Scientist: The starting design is a 72-residue minibinder against an actinomycete beta-ketoacyl synthase N-terminal domain-containing protein.

Target: MTGTRSTAEATLGARVVDARWPESDVDTLPSIPGFILSDFTPLVAAVAERCLRVHHGEPPADPARAARTGLVLASARGDTTTLRIVTEAVAAGRRVPPLLFFQSNPNAVLGHVAARWGLGGPVVCVSPTGDPMADALACAELLIDAGDADEAVVVVAELGEDGDQTGGAEALLVTAEGRA

Starting design: GKTYVLAEDGSLRATAKIDEDSLTLTFTDKKDPDDAVETKYPISSKRRIFTFPFPNIDPDKGPVDTTVIIIN

The two are predicted to dock like this:
């Protein structure tokens, strides 16, 4: 039994936060073309891209590494703002446009990030049963152990009850180097 | 690539087309085919796993259905 990997790589269960939102009281969310009316998608994208910039620089990421990079999102409630809008439209007998059907799927913003950065690995949404970051890290560990990814960006995100600046997100990148 | 239906809810439809280096999602309204949204995921040559939790618009279907795509 020998451990040759660094302490940080050996402790996937220990949280190491690479990016979070908000970082300050003046932190603002980006506008993302094609995503409207909800802060959930820009919240996920903001922390995912901040994490990716730390580890990969500017988009697109290096193709050799990015081909093996997965995305994992854990959110207990997902995009509750978009779901409320859709549910209210249905209750009122109004048409739901395909854009809102697309956007109500929390995977949608992960596709935006994957396309922008060239990430060719798995794209997985997790409904947490315990601590959201621990559950997301466990998923990333399984993907890496199975050989489906060499690394993953893990995001946890929730909107606040009012669906505005009371929400928050965290992201980190985990790698295959730490696996014995 | 072959096209698969991932979800339908009323006239709304989500489909996936799997090609060698990409997965293309298309979201359409069968009553208005010109109103469509398309997005593309890059994929690698190795096994790729995608999960798509689709919140149900029809209240009788429960809150969400999740579709999983595994590409070998």
């Amino acid at each position: 039994m020998t451990g040759t990997r660094s302490t940080a790589e050996a402790t996937l269960g220990a949280r190491v936060v690479d990016a979070r939102w908000p970082e300050s009281d003046v932190d603002t969310l980006p506008s993302i073309p094609g995503f409207i009316l909800s802060d959930f998608t820009p919240l996920v994208a903001a922390v995912a891209e901040r994490c990716l910039r730390v580890h990969h620089g500017e988009p697109p990421a290096d193709p050799a590494r990015a081909a093996r990079t997965g995305l994992v999102l854990a959110s207990a409630r997902g995009d509750t703002t978009t779901l409320r809008i859709v549910t209210e439209a249905v209750a009122a007998g109004r048409r739901v446009p395909p854009l809102l059907f697309f956007q109500s799927n929390p995977n949608a913003v992960l596709g935006h990030v994957a396309a922008r950065w060239g990430l060719g690995g798995p794209v997985v949404c997790v409904s947490p049963t315990g601590d959201p970051m621990a559950d997301a890290l466990a998923c990333a560990e399984l993907l890496i152990d199975a050989g489906d990814a060499d690394e993953a960006v893990v995001v946890v995100a929730e909107l606040g009850e009012d669906g505005d600046q009371t929400g928050g997100a965290e992201a980190l990148l985990v790698t295959a180097e730490g696996r014995a | 690539g072959k096209t698969y239906v991932l979800a339908e809810d009323g006239s709304l439809r989500a489909t996936a087309k799997i090609d060698e280096d990409s997965l293309t999602l298309t979201f359409t309204d069968k009553k208005d085919p010109d109103d469509a949204v398309e997005t593309k995921y890059p994929i690698s040559s190795k096994r790729r796993i995608f999960t798509f939790p689709f919140p149900n618009i029809d209240p009788d279907k429960g809150p969400v259905d999740t579709t999983v795509i595994i590409i070998n």

How does it sit?

Colleague: Every structure and binding effect here is computed, and none is measured. The binder's fifth strand pairs with the target's strand at V123. Binder L12, A14, F27 and V37 cover a hydrophobic patch formed by target P98, F101 and F102. At the edges, binder D29 and D35 form salt bridges with target R95, and binder R47 with target D148.

Scientist: What does A7→V/D32→G/R47→M do to the binder's affinity for the target?

Colleague: It lowers the predicted affinity. Binder A7 and D32 only graze target F101 and R95, whereas methionine cannot replace R47's salt bridge to target D148. That loss may matter, but the mutant has no dependable pose and the edits come together.

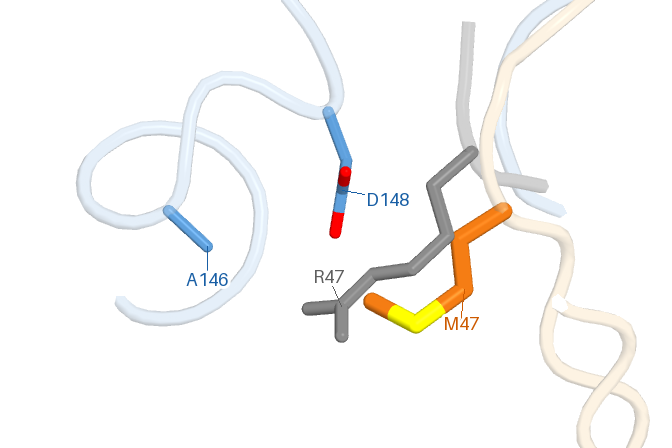
R47→M near target A146 and D148, with the old side chain gray, the new one orange and target residues blue. In every panel, a dashed line is a polar contact in that particular model; a bond that most other predictions lack is treated as absent in the text.

Scientist: Is S44→T/T51→I/P53→N a stronger binder, a weaker binder, or no change?

Colleague: A weaker binder, by prediction, with no reliable placement. Originally, binder S44 and T51 hydrogen-bond through their backbones to target G120 and V123, and P53 rests against target P106 and C125. The edits may disturb this strand pairing.

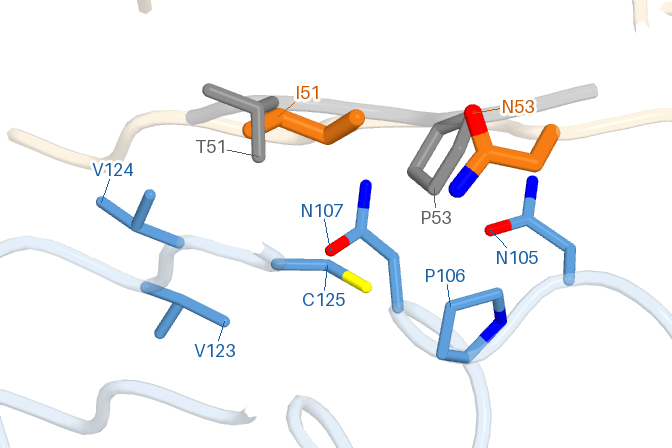
T51→I/P53→N with target N105 to N107 and V123 to C125.

Scientist: Were the binder to carry A7→K, how would it fare against the running best?

Colleague: Likely far worse, and its pose becomes uncertain. Binder A7 sits at the fringe of target F101, so a charged side chain may be unwelcome beside that hydrophobic ring.

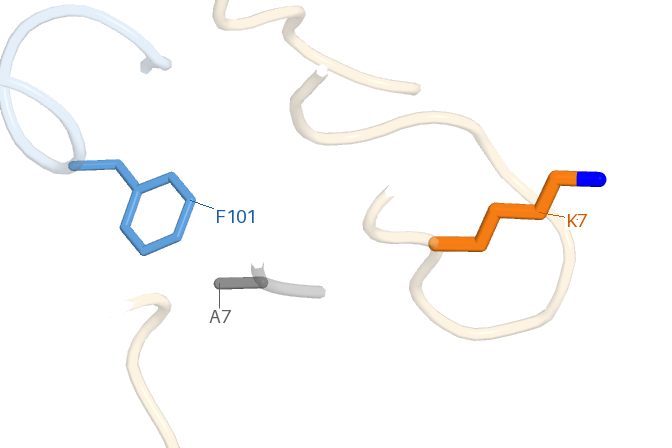
A7→K near target F101, overlaid on the earlier design's pose.

Scientist: What does F27→L/F52→L do to affinity?

Colleague: Predicted affinity falls sharply, and no clear pose emerges. Binder F27 lies against target F101 and F102, and F52 against target N107. Leucine stays hydrophobic but lacks the broad aromatic face, which one or both sites may need.

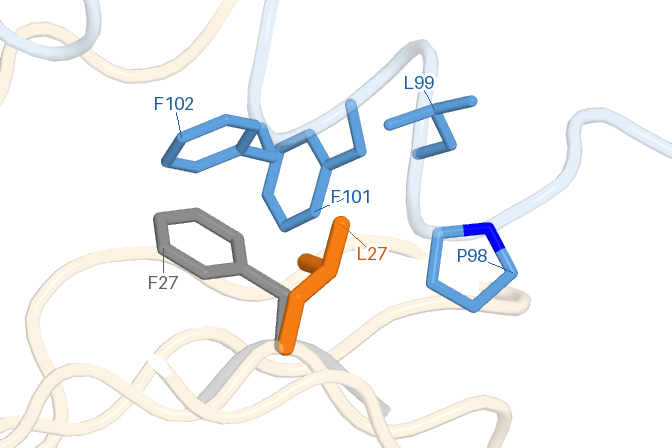
F27→L overlaid on the earlier pose, with target P98, L99, F101 and F102.

Scientist: Where would you sort A7→T/A14→G/F27→H: stronger, weaker or unchanged?

Colleague: Much weaker in the prediction, without a settled pose. All three original binder residues touch target F101, A7 only lightly. Glycine removes a methyl group and can destabilize a strand, while threonine and histidine add polarity, so the hydrophobic cover probably suffers.

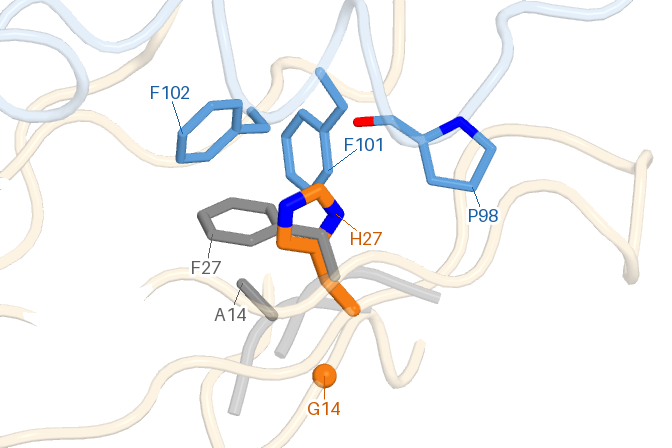
F27→H/A14→G overlaid on the earlier pose, with target P98, F101 and F102.

Scientist: How would T28→V/P42→L/S44→K fare against the running best?

Colleague: Likely worse, so the starting design remains the running best. Binder T28 just brushes target P98, P42 nestles against target A114 and L119, and S44 bonds to the backbone of target G120. Losing proline's rigid shape might spoil that fit, but the pose is too uncertain to say.

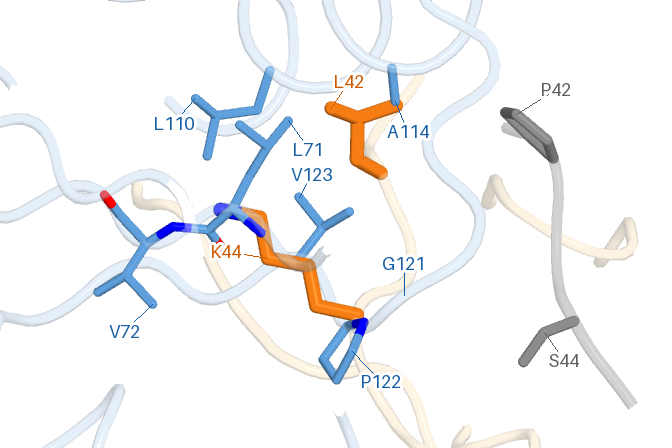
P42→L/S44→K overlaid on the earlier pose, near target L110, A114 and G121 to V123.

Scientist: What happens to affinity with T39→Q/V64→W?

Colleague: Predicted affinity rises, and this becomes the running best. Binder Q39 keeps threonine's contact with target F102, reaches G111 and hydrogen-bonds to the backbone of A108. Binder W64 meets target P106, where valine made no lasting contact. Binder D32 also gains a salt bridge to target R95. Both longer side chains plausibly help by reaching unused surface.

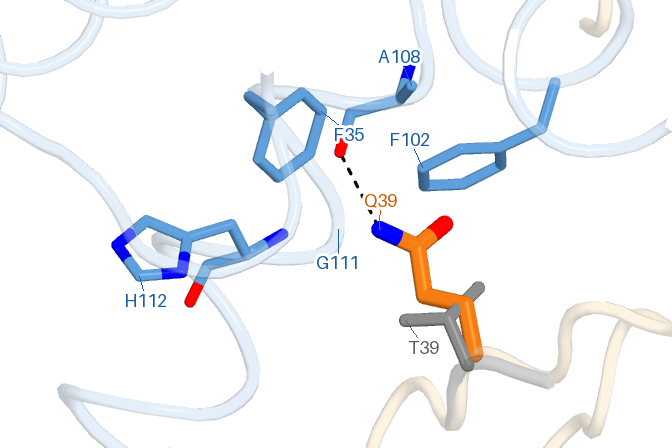
T39→Q with target F102, A108, G111 and H112.

Scientist: Stronger, weaker or no change for D29→S/K46→M/I57→F?

Colleague: Much weaker, as modelled, with no trustworthy pose. Methionine removes binder K46's like-charge proximity to target R68, but serine gives up D29's salt bridge to target R95. Phenylalanine may also be too bulky where binder I57 meets target V86 and V90.

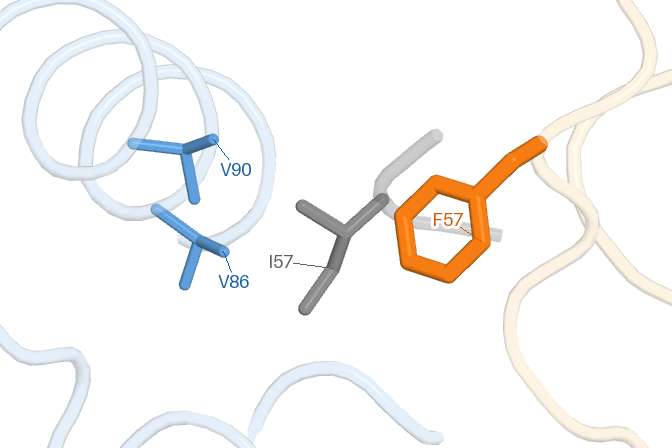
I57→F overlaid on the earlier pose, with target V86 and V90.

Scientist: How would a binder carrying A7→Y/S44→K/P53→L compare?

Colleague: Likely far better, making it the new running best. Binder Y7 rests firmly against target F101, which alanine only skimmed. Binder L53 trades proline's contact with target P106 for V126 and S127, keeps C125, and forms a backbone hydrogen bond to N107, plausibly because leucine has the amide hydrogen that proline lacks. Binder K44 gives up serine's contact with target A67, and D29 loses its salt bridge. Y7 and L53 look the likeliest contributors, though neither is isolated.

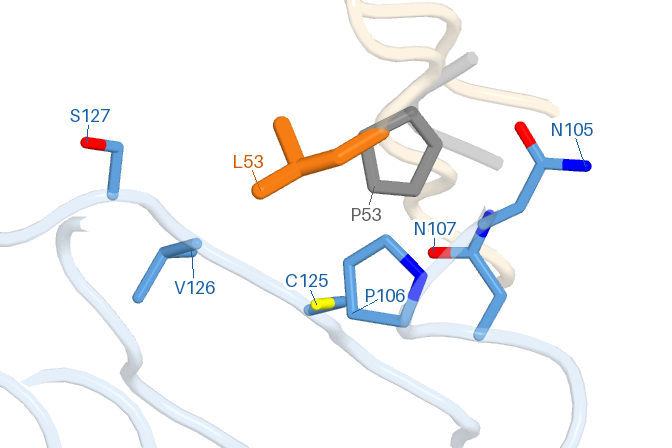
P53→L with target N105 to N107 and C125 to S127.

Scientist: What does F27→M/Q39→R/I57→A do to affinity?

Colleague: It greatly lowers predicted affinity and leaves the pose unresolved. The binder loses F27's ring against target F101 and F102, and alanine is probably too short to match I57's reach to target V90. Arginine puts a charge where Q39 bonds to target A108. Any of these could hurt.

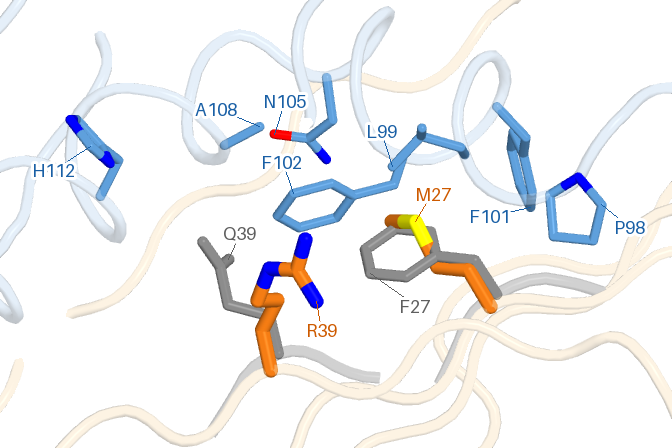
F27→M/Q39→R with target F101, F102, A108 and H112.

Scientist: Which bin suits Q39→I/F50→K/F54→W: stronger, weaker or unchanged?

Colleague: Predicted to be much weaker. Binder I39 still touches target F102 but cannot hydrogen-bond to A108. Binder K50 stays against target V123, now bringing charge to a nonpolar neighbor. Binder W54 adds target F101 to its contact with N105, which apparently does not compensate.

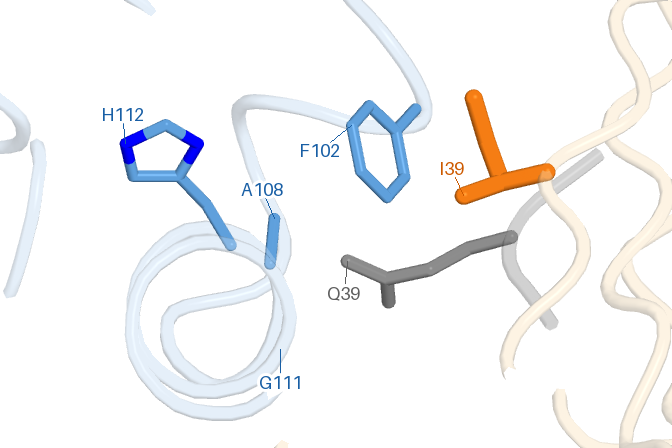
Q39→I with target F102, A108, G111 and H112.

Scientist: How would L12→K/F50→Y/F52→Y do against the running best?

Colleague: Likely far worse, with no convincing placement. Binder L12 lies against target V96 and F101, an oily setting for lysine. The tyrosines add hydroxyls to the binder rings facing target V123 and N107. The added polarity is a reasonable suspect.

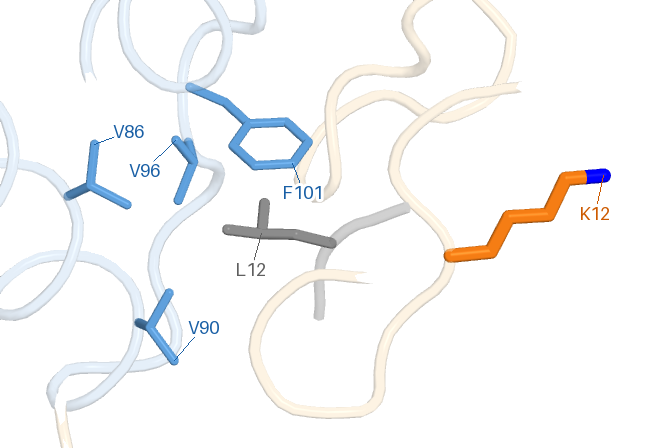
L12→K overlaid on the earlier pose, with target V86, V90, V96 and F101.

Scientist: How does affinity respond to F50→Y/L53→F?

Colleague: It drops steeply in the prediction. Binder Y50 keeps its contact with target V123. Binder F53 retains target C125 to S127 and adds P106, but loses leucine's backbone bond to N107. The ring may fit poorly beside the paired strands, though the tyrosine could also be responsible.

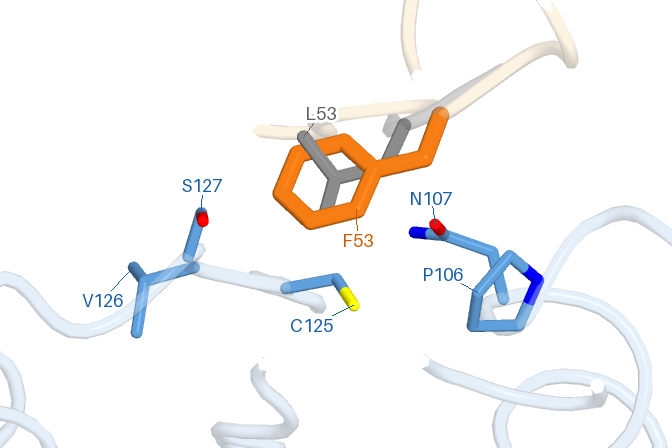
L53→F with target P106, N107 and C125 to S127.

Scientist: Is D9→M stronger, weaker or no different?

Colleague: Weaker, as computed. Binder D9 has no persistent target contact, while methionine reaches target V90. However, binder S11 loses V90, F54 loses target N105, and T51 loses its backbone pairing with target C125. The new loop contact may come at the cost of seating elsewhere.

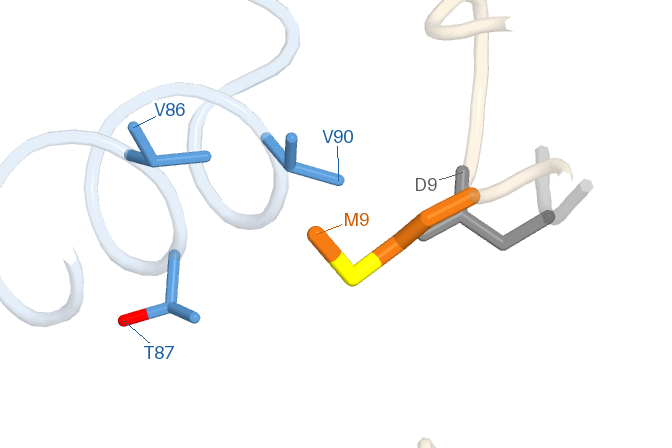
D9→M with target V86, T87 and V90.

Scientist: Were the binder to carry Q39→V, how would it fare?

Colleague: Likely far worse than the running best. Valine keeps the contact with target F102 but forfeits the hydrogen bond to A108, and binder V37 slips off F102. This lone edit suggests that glutamine's reach and amide both count, consistent with the isoleucine and arginine mutants.

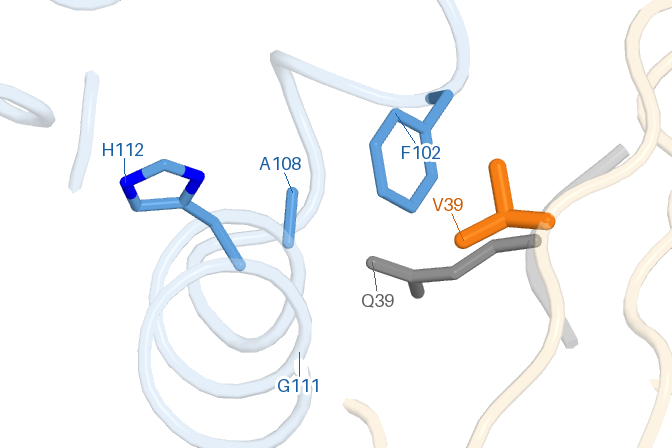
Q39→V with target F102, A108, G111 and H112.

Scientist: What does L53→Y do to affinity?

Colleague: It lowers predicted affinity greatly. Binder Y53 keeps leucine's contacts, touches target P106 and adds hydrogen bonds to N105 and S127. Binder R48 loses a bond to target L119 and S11 leaves V90, but the contacts do not readily explain so large a drop. Together with the phenylalanine mutant, this suggests that a ring suits the position poorly.

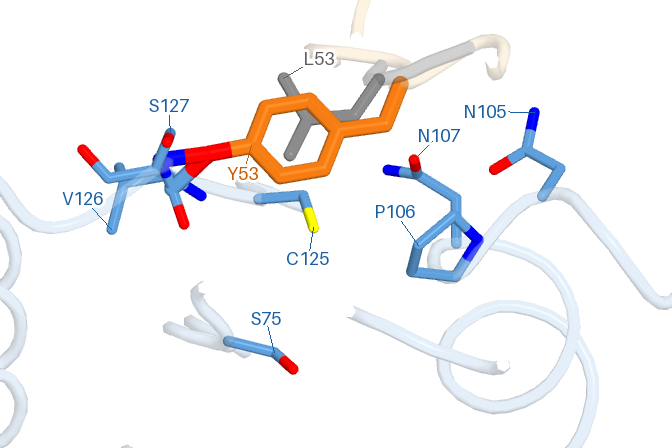
L53→Y with target S75, N105 to N107 and C125 to S127.

Scientist: Does L12→A/D32→N sort as stronger, weaker or unchanged?

Colleague: Much weaker by prediction, and the pose is in doubt. Alanine trims away most of binder L12's bulk against target V96 and F101, and neutral asparagine cannot keep D32's salt bridge to target R95. Either loss could be to blame.

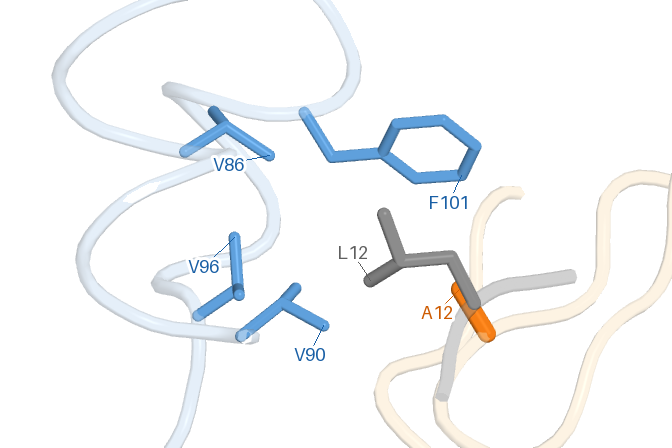
L12→A overlaid on the earlier pose, with target V86, V90, V96 and F101.

Scientist: How would D65→S fare against the running best?

Colleague: Likely better, and it is carried forward. Neither aspartate nor serine holds a steady target contact here, and neighboring binder W64 actually loses contacts with target A76 and G78. The contacts leave this gain unexplained.

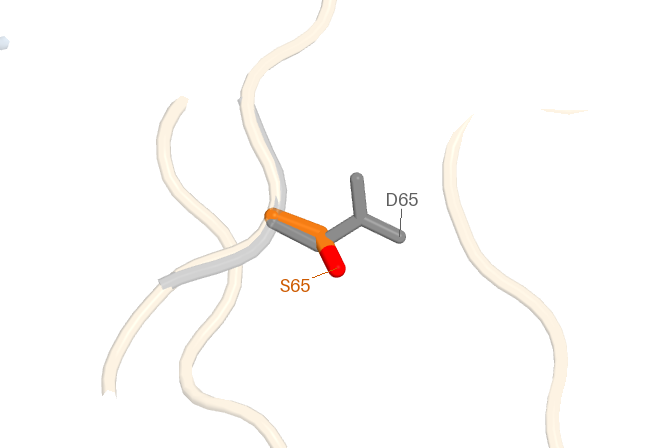
D65→S, with no target residue close enough to be drawn.

Scientist: Which design comes out best overall?

Colleague: The one carrying A7→Y/T39→Q/S44→K/P53→L/V64→W/D65→S. It is predicted to bind far better than the start, with a confidently modelled interface.

Final design: GKTYVLYEDGSLRATAKIDEDSLTLTFTDKKDPDDAVEQKYPIKSKRRIFTFLFPNIDPDKGPWSTTVIIIN

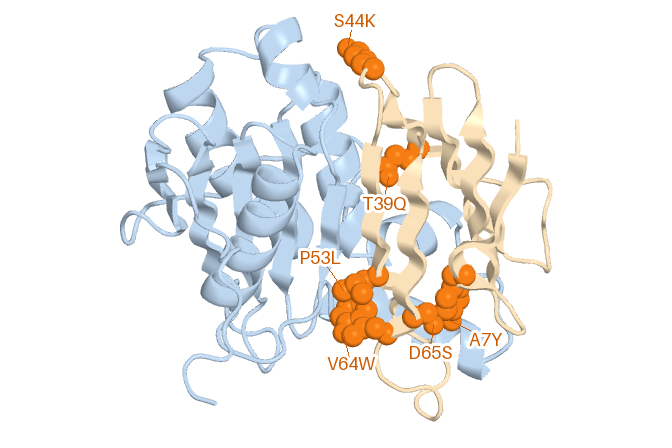
The whole final complex, with the target pale blue, the binder pale orange and side chains that differ from the start as orange spheres.

Scientist: So what does this target want from a binder?

Colleague: The predictions favor hydrophobic cover over target V96, P98, F101 and F102, supplied by binder Y7, L12, A14, F27 and V37. They also favor backbone pairing of binder I49 and T51 with target V123 and C125, alongside phenylalanines at binder 50, 52 and 54. Binder 39 does best with a long, neutral amide that reaches target A108, and binder 53 with leucine. Around the rim, the best design sets W64 against target R77, P106 and S127, I57 against V90, and R47 against D148, with serine at binder 65.

Single edits argue against lysine at binder 7, methionine at 9, valine at 39 and tyrosine at 53. Replacing binder L12 or F27 also looks risky, though that evidence comes from combined edits. Extra contacts alone do not guarantee better predicted binding, so the safer additions are those that preserve the hydrophobic cover and the strand pairing.